Client: How does a nanobody grip a surface that mixes greasy side chains, charges and exposed loop backbone? My target is a CBS-domain-containing membrane protein from Halobacteria.

Target sequence: MTVSDLMRKNVVTATPDTAASELAQQMRDENVGSVVVEADNRPAGIVTDRDLAVGPFAESADPETVTAEDVMTSDLTTVTTDTGVMELCDELCEASVRRMPVVDGDGTLAGIVTLDDLHVLFAREQQNLTDVIEAESPPY

Starting nanobody: QVQLQESGGGLVQAGGSLRLSCAASGSISGVIFWTWYRQAPGKQREWVATMLGLALLYYASSVEGRFTLSRDNAKNTVYLQMNSLKPEDTAVYYCNLETLRGSYWGQGTQVTVSS

Predicted structure:
């Protein structure tokens, strides 16, 4: 099982010059807590609703002129579609993030994966193993 | 729904002070920006000051040191204390509240600074 089997393919994205007020509107309209900033079909950063609400912003805080590039996290950690699920767990832990953009072999944005998706996967697999154990146990 | 009401505008002499209020009615949650803008006749709307969420305060360079944002949490109200007013501060002042649920604007309050 690789990241490609788990990832969400419909990623809400913005350009680096998207205004902070437009990011807030996208988050509302798409019902998401984060937006991936994409340049040249590659992930350049992430902006969360907390990033917009907490800051700090470097200079101006006019929501109509402050851009995604001004507020985003630019040291972005990504994984590839071929990354194994256990390696993904290590990457999330090492980066201390709840979500990570997924890129294909040429670095093009392919999806996004979240800690919650991993939690759901592991809960299902744990239940599957438990069901096998119970079915194989003698009734005695 | 949220509705905003600005108040506190009026006529004041240069060097004087005014305090504007922006009161939000209804339930507010998920506040991102609480922002003051102003617009003088025949000019584009100008950014004045922003409160990010509940904490960080930012000011346009033209008003920094003279204007102060504050909030009364109990009243869901943001204040703009305007000191050392100048004739160029004459404008209609607008309050905008950006949240995870919507973007809301007040009707504006006139500030007039006579020389």
């Amino acid at each position: 099982m690789t990241v490609s089997d788990l990832m969400r393919k419909n990623v809400v994205t913005a350009t680096p010059d998207t205004a902070a007020s437009e990011l807030a509107q996208q988050m509302r309209d798409e019902n998401v807590g984060s937006v991936v900033v994409e340049a040249d079909n590659r992930p350049a950063g992430i902006v969360t609703d907390r990033d917009l609400a907490v800051g700090p912003f470097a200079e101006s805080a006019d929501p109509e002129t402050v851009t995604a590039e001004d507020v985003m996290t630019s040291d972005l950690t990504t994984v590839t579609t071929d990354t194994g699920v256990m390696e993904l767990c290590d990457e999330l832990c090492e980066a201390s993030v709840r979500r990570m953009p997924v890129v294909d072999g040429d670095g093009t944005l392919a999806g996004i994966v979240t800690l919650d998706d991993l939690h759901v996967l592991f809960a299902r697999e744990q239940q599957n193993l438990t069901d096998v154990i119970e079915a194989e146990s003698p009734p005695y | 729904q949220v509705q905003l009401q600005e108040s506190g505008g009026g006529l004041v002499q240069a060097g004087g002070s005014l305090r504007l209020s922006c009161a939000a009615s209804g339930s507010i949650s998920g506040v991102i920006f609480w922002t003051w803008y102003r617009q003088a006749p025949g000019k584009q709307r100008e950014w004045v000051a922003t409160m990010l969420g509940l904490a960080l305060l930012y000011y346009a360079s033209s008003v920094e040191g003279r204007f102060t944002l504050s909030r009364d949490n109990a009243k869901n109200t943001v204040y703009l204390q305007m000191n050392s007013l100048k004739p160029e501060d004459t404008a209609v002042y607008y309050c905008n509240l950006e949240t995870l649920r919507g973007s809301y604007w007040g009707q504006g309050t006139q500030v007039t600074v006579s020389s």

Consultant: The structures and binding effects here are computed predictions, not experimental findings. Numbering is sequential along each chain, with no antibody scheme, and residues are the nanobody's unless I call them the target's.

Client: L54 in CDR2 has no steady target contact. Would switching to L54H improve our hit?

Consultant: Yes, a predicted improvement, so it carries forward. Histidine finds no steady partner either, leaving the gain unexplained by contacts.

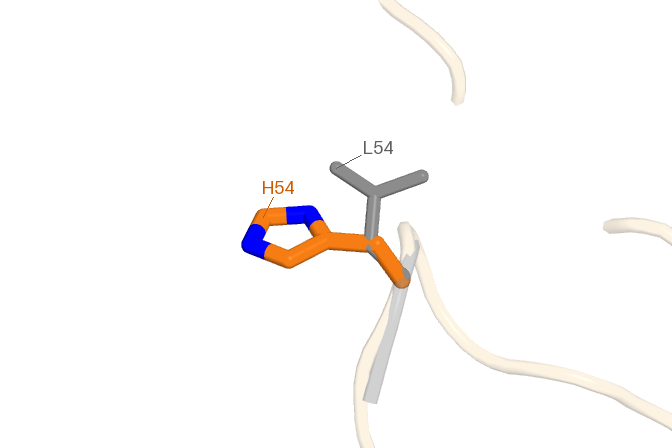
L54H, with no target residue near enough to draw; close-ups show old side chains gray, new ones orange and target residues blue. Only one of the repeated predictions is pictured each time, with dashes for its possible hydrogen bonds; only those that persist from model to model count as bonds in the text.

Client: S29 in CDR1 and H54 lack steady contacts, while R101 in CDR3 grazes target R28. Would ordering S29L/H54P/R101I give me a better binder?

Consultant: No, a far worse one is predicted. P54 brushes target A53, and L56 loses target P56. Proline may distort CDR2, but no substitution can be blamed individually.

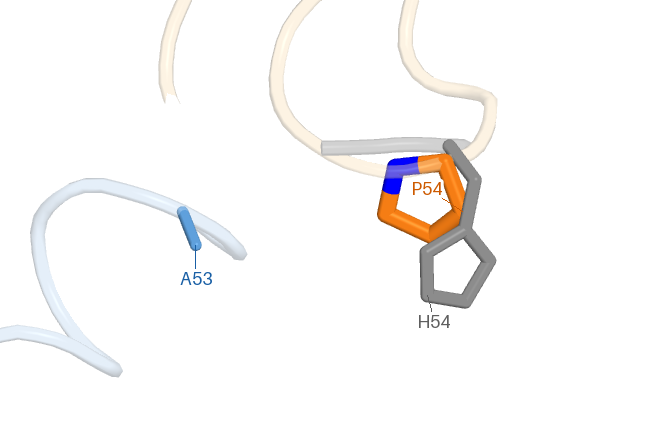
H54P beside target A53.

Client: G53 in CDR2 shares a backbone hydrogen bond with target A53. Does G53P compromise recognition?

Consultant: Yes, predicted recognition suffers severely, and no reliable binding arrangement emerges. Proline restricts the backbone and lacks an amide hydrogen, which probably disrupts this pairing.

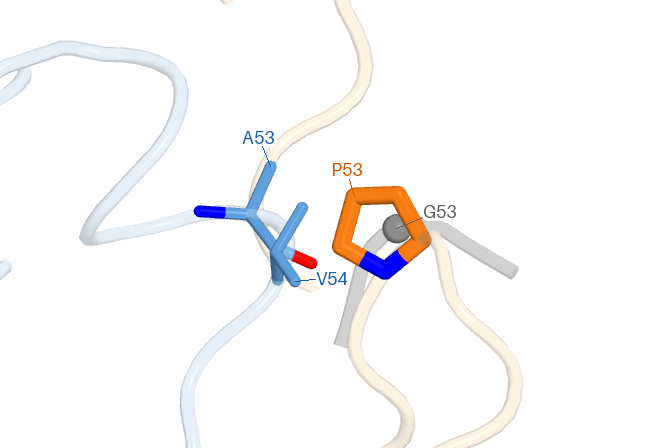
G53P overlaid on the earlier pose, near target A53 and V54.

Client: T50 in CDR2 rests against target A61 and hydrogen-bonds to its backbone. How does T50A change binding?

Consultant: It sharply erodes predicted binding, leaving the nanobody's placement uncertain. Alanine has no hydroxyl, so losing that hydrogen bond is a likely cause.

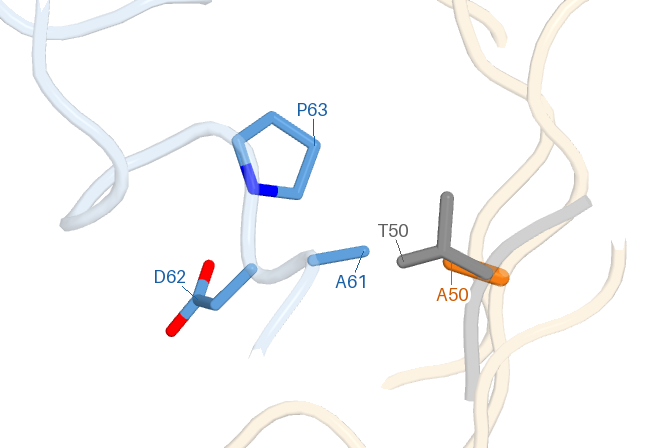
T50A overlaid on the earlier pose, near target A61, D62 and P63.

Client: R101 only skims target R28. Should R101Q be avoided?

Consultant: Not necessarily; it's predicted to be neutral, and the best design so far stands. Glutamine skims the same residue, suggesting that the charge at 101 matters little.

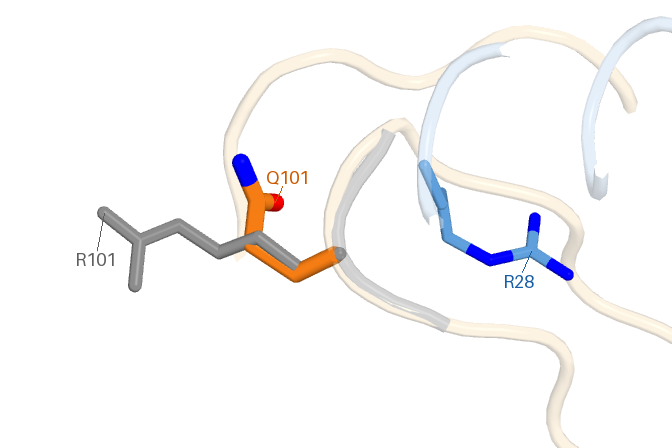
R101Q beside target R28.

Client: S103 in CDR3 also grazes target R28. Would adopting S103Y improve our hit?

Consultant: No, a large predicted setback, with no dependable pose. The ring may be too bulky here, though serine's faint contact explains little.

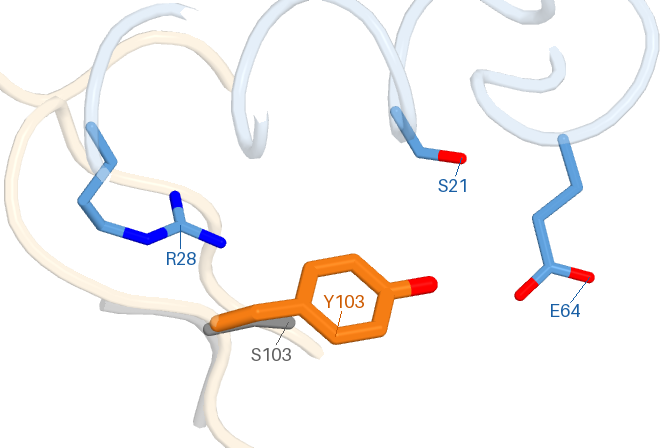
S103Y overlaid on the earlier pose, with target S21, R28 and E64.

Client: Our CDR2 L52 lies against target A53 and F57, G53 bonds to target A53, and S103 brushes target R28. Would ordering L52F/G53E/S103E get me a better binder?

Consultant: No, the expected binder is far worse, with no convincing placement. Crowding or new negative charge near an acidic target surface could be responsible, but the effects can't be separated.

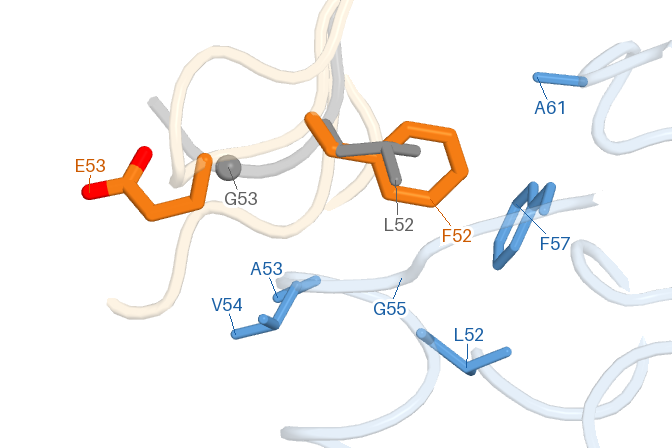
L52F/G53E overlaid on the earlier pose, with target residues including A53, V54 and F57.

Client: I32 in CDR1 touches target L52. Does I32L compromise recognition?

Consultant: No, modelled recognition improves, so I32L joins L54H. Leucine keeps target L52 and reaches target A24 and D49. L100 gains target M27, although F33 loses target A20 and L52. Branching farther from the backbone probably fits this helical patch better.

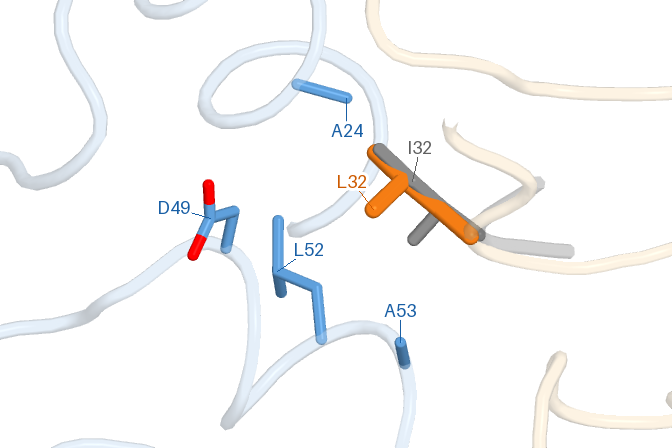
I32L among target A24, D49, L52 and A53.

Client: L32 now meets target A24, D49 and L52. What does L32F do to binding?

Consultant: It greatly erodes computed binding. Phenylalanine keeps those partners and adds target A53, and F33 regains its lost contacts, but L100 loses target M27 and D49. The larger ring may wedge CDR3 away.

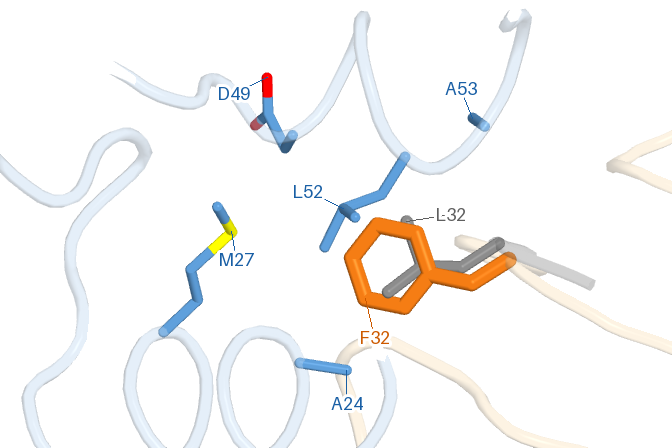
L32F among target A24, M27, D49, L52 and A53.

Client: T99 in CDR3 hydrogen-bonds through its backbone to target R28. Should T99N be avoided?

Consultant: Yes, predicted binding drops. The bond survives and F33 picks up target A20 and L52, but T35 loses target P63. Threonine may help indirectly by shaping the loop.

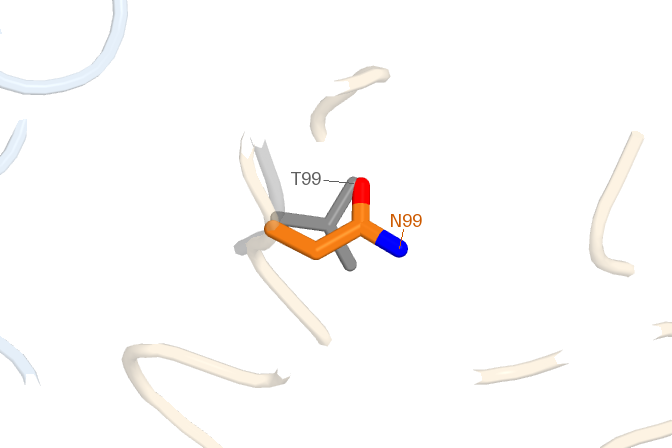
T99N, with no target residue close enough to show.

Client: G53 pairs with target A53's backbone, A55 in CDR2 has no steady contact, and R101 grazes target R28. Would swapping to G53V/A55G/R101I improve our hit?

Consultant: Yes, a predicted improvement, making this the best design so far. V53 keeps the backbone bond, and both it and H54 now nestle against target A53. G55 brushes target A53 and V54, while I101 just grazes target R28. F33 regains target L52, whereas L32, our L52 and L56 lose target A24, A53 and P56, respectively. Snugger CDR2 packing is plausible, but the substitutions share the credit.

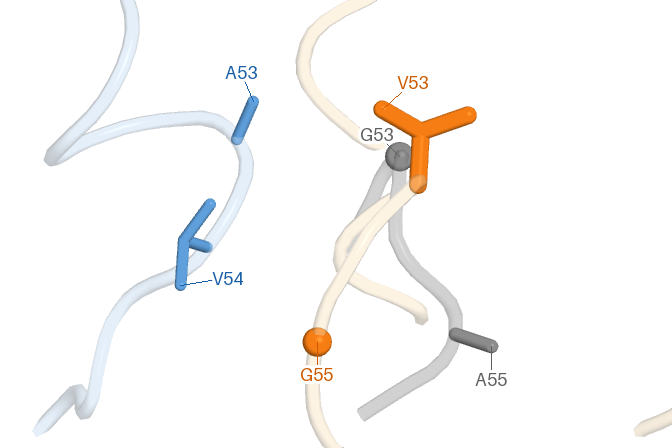
G53V/A55G beside target A53 and V54.

Client: Y58 in CDR2 hydrogen-bonds to target F57's backbone and lies against target F57, E59 and A61. Would ordering Y58P give me a better binder?

Consultant: No, a much worse one is expected. Proline barely reaches target A61. Despite new contacts elsewhere, F33 loses target L52 and F57, and Y37 loses its packing against target D62. Removing both ring and hydroxyl probably loosens the grip on this target loop.

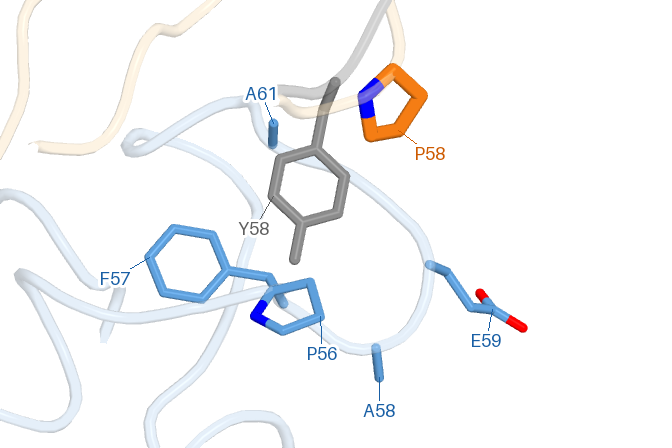
Y58P with target P56, F57, A58, E59 and A61.

Client: G102 in CDR3 makes only glancing contact with target R28. Does G102F compromise recognition?

Consultant: Yes, predicted recognition is compromised. Phenylalanine's contact is still glancing, although our L52 gains target V54. The contacts don't explain the loss; perhaps the loop needs glycine's flexibility.

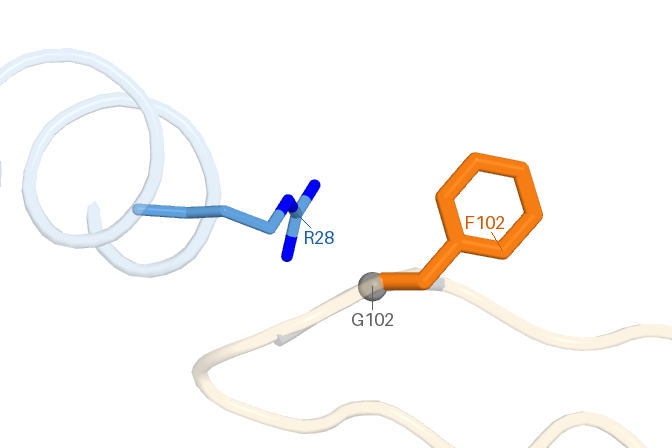
G102F beside target R28.

Client: T35 in CDR1 sits against target P63. Briefly, how does T35I change binding?

Consultant: It erodes modelled binding. Isoleucine retains that contact and L32 regains target A24, so the cause is unclear. Threonine's smaller size or hydroxyl may suit the spot.

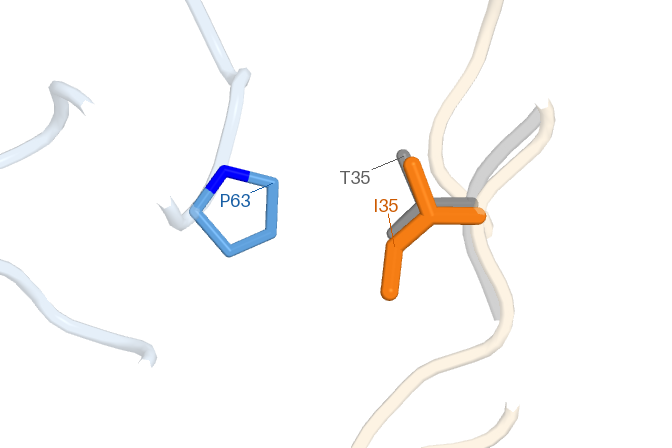
T35I beside target P63.

Client: Back to Y58, with its hydrogen bond to target F57 and packing against target F57, E59 and A61. Should Y58I be avoided?

Consultant: Yes, predicted binding drops steeply. Isoleucine still touches target F57 and A61 but loses the hydrogen bond and target E59. F33 also loses target L52 and F57, and H54 loses a backbone bond to target A53. Hydrophobicity alone apparently can't replace tyrosine's reach and hydroxyl.

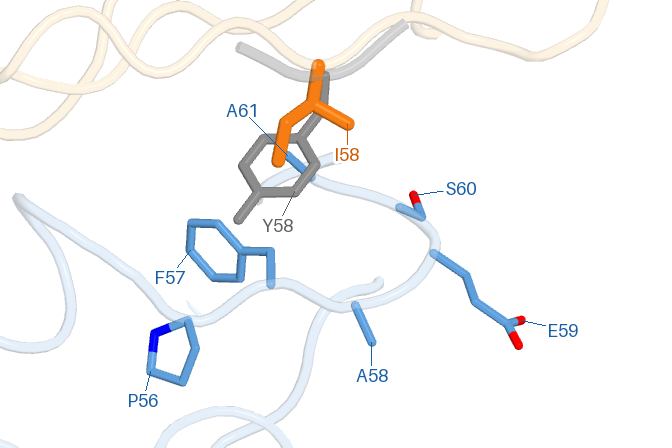
Y58I along the target loop from P56 to A61.

Client: L32 touches target D49 and L52, T50 bonds to target A61's backbone, and our L52 meets target F57. Would moving to L32M/T50D/L52E improve our hit?

Consultant: No, a major predicted setback, without a trustworthy pose. Burying carboxylates against backbone and an aromatic ring is probably costly, though methionine may contribute too.

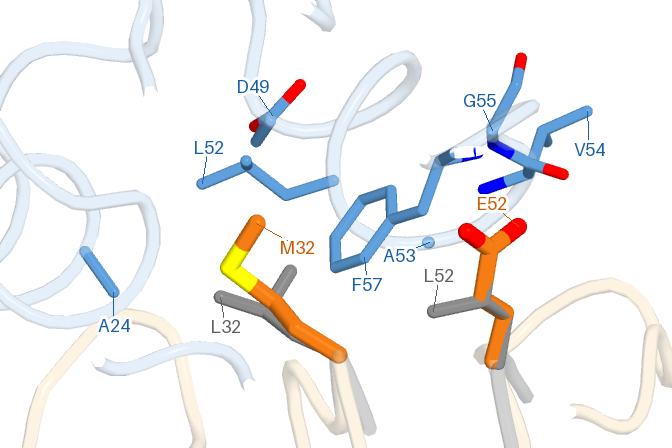
L32M/L52E overlaid on the earlier pose, with target residues including D49, L52 and F57.

Client: With CDR2 now altered, L32 contacts target D49 and L52. Would ordering L32F in this background give me a better binder?

Consultant: No, again a far worse one is predicted. The nanobody shifts, F32 meets target A24 instead, H54 loses its bond and packing with target A53, and Y37 no longer presses against target D62. The ring seems too bulky in either background.

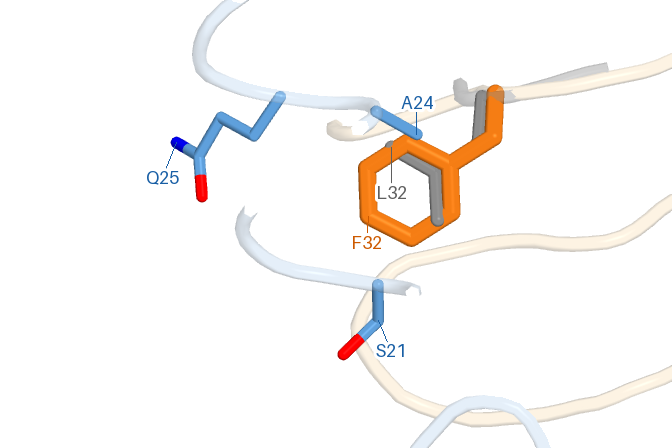
L32F with the earlier nanobody overlaid on the new pose, near target S21, A24 and Q25.

Client: Which design is best overall?

Consultant: I32L/G53V/L54H/A55G/R101I, which is predicted to bind far better than the start and has a confidently modelled interface.

Final sequence: QVQLQESGGGLVQAGGSLRLSCAASGSISGVLFWTWYRQAPGKQREWVATMLVHGLLYYASSVEGRFTLSRDNAKNTVYLQMNSLKPEDTAVYYCNLETLIGSYWGQGTQVTVSS

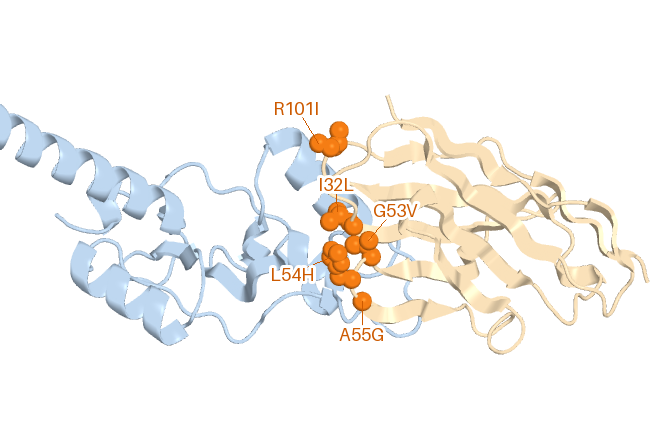
The final complex, with the target pale blue, the nanobody pale orange and side chains that differ from the start as orange spheres.

Client: What does this target want from a binder?

Consultant: The predictions favor well-fitted hydrophobic side chains surrounded by hydrogen bonds to target backbone. Leucine at 32 fits against target D49 and L52, aromatic F33 covers target L52, F57 and P63, our L52 meets target F57, and L100 meets target M27 and D49. The hydroxyl-bearing T50 and Y58 bond to the target loop's backbone, while V53 and H54 pair with target A53's backbone.

Framework W47 and Y37 engage the loop around target D62, and R45 and E98 form salt bridges with target E64 and R28, respectively. These four, like F33 and L100, are untested by substitution.

The predictions also favor keeping threonine at 35 and 99, and avoiding proline at 53, phenylalanine at 32, aromatic rings at 102 and 103, and loss of the hydroxyl-bearing residues at 50 and 58. Acidic residues in CDR2 look unfavorable too, though that evidence comes only from combined substitutions.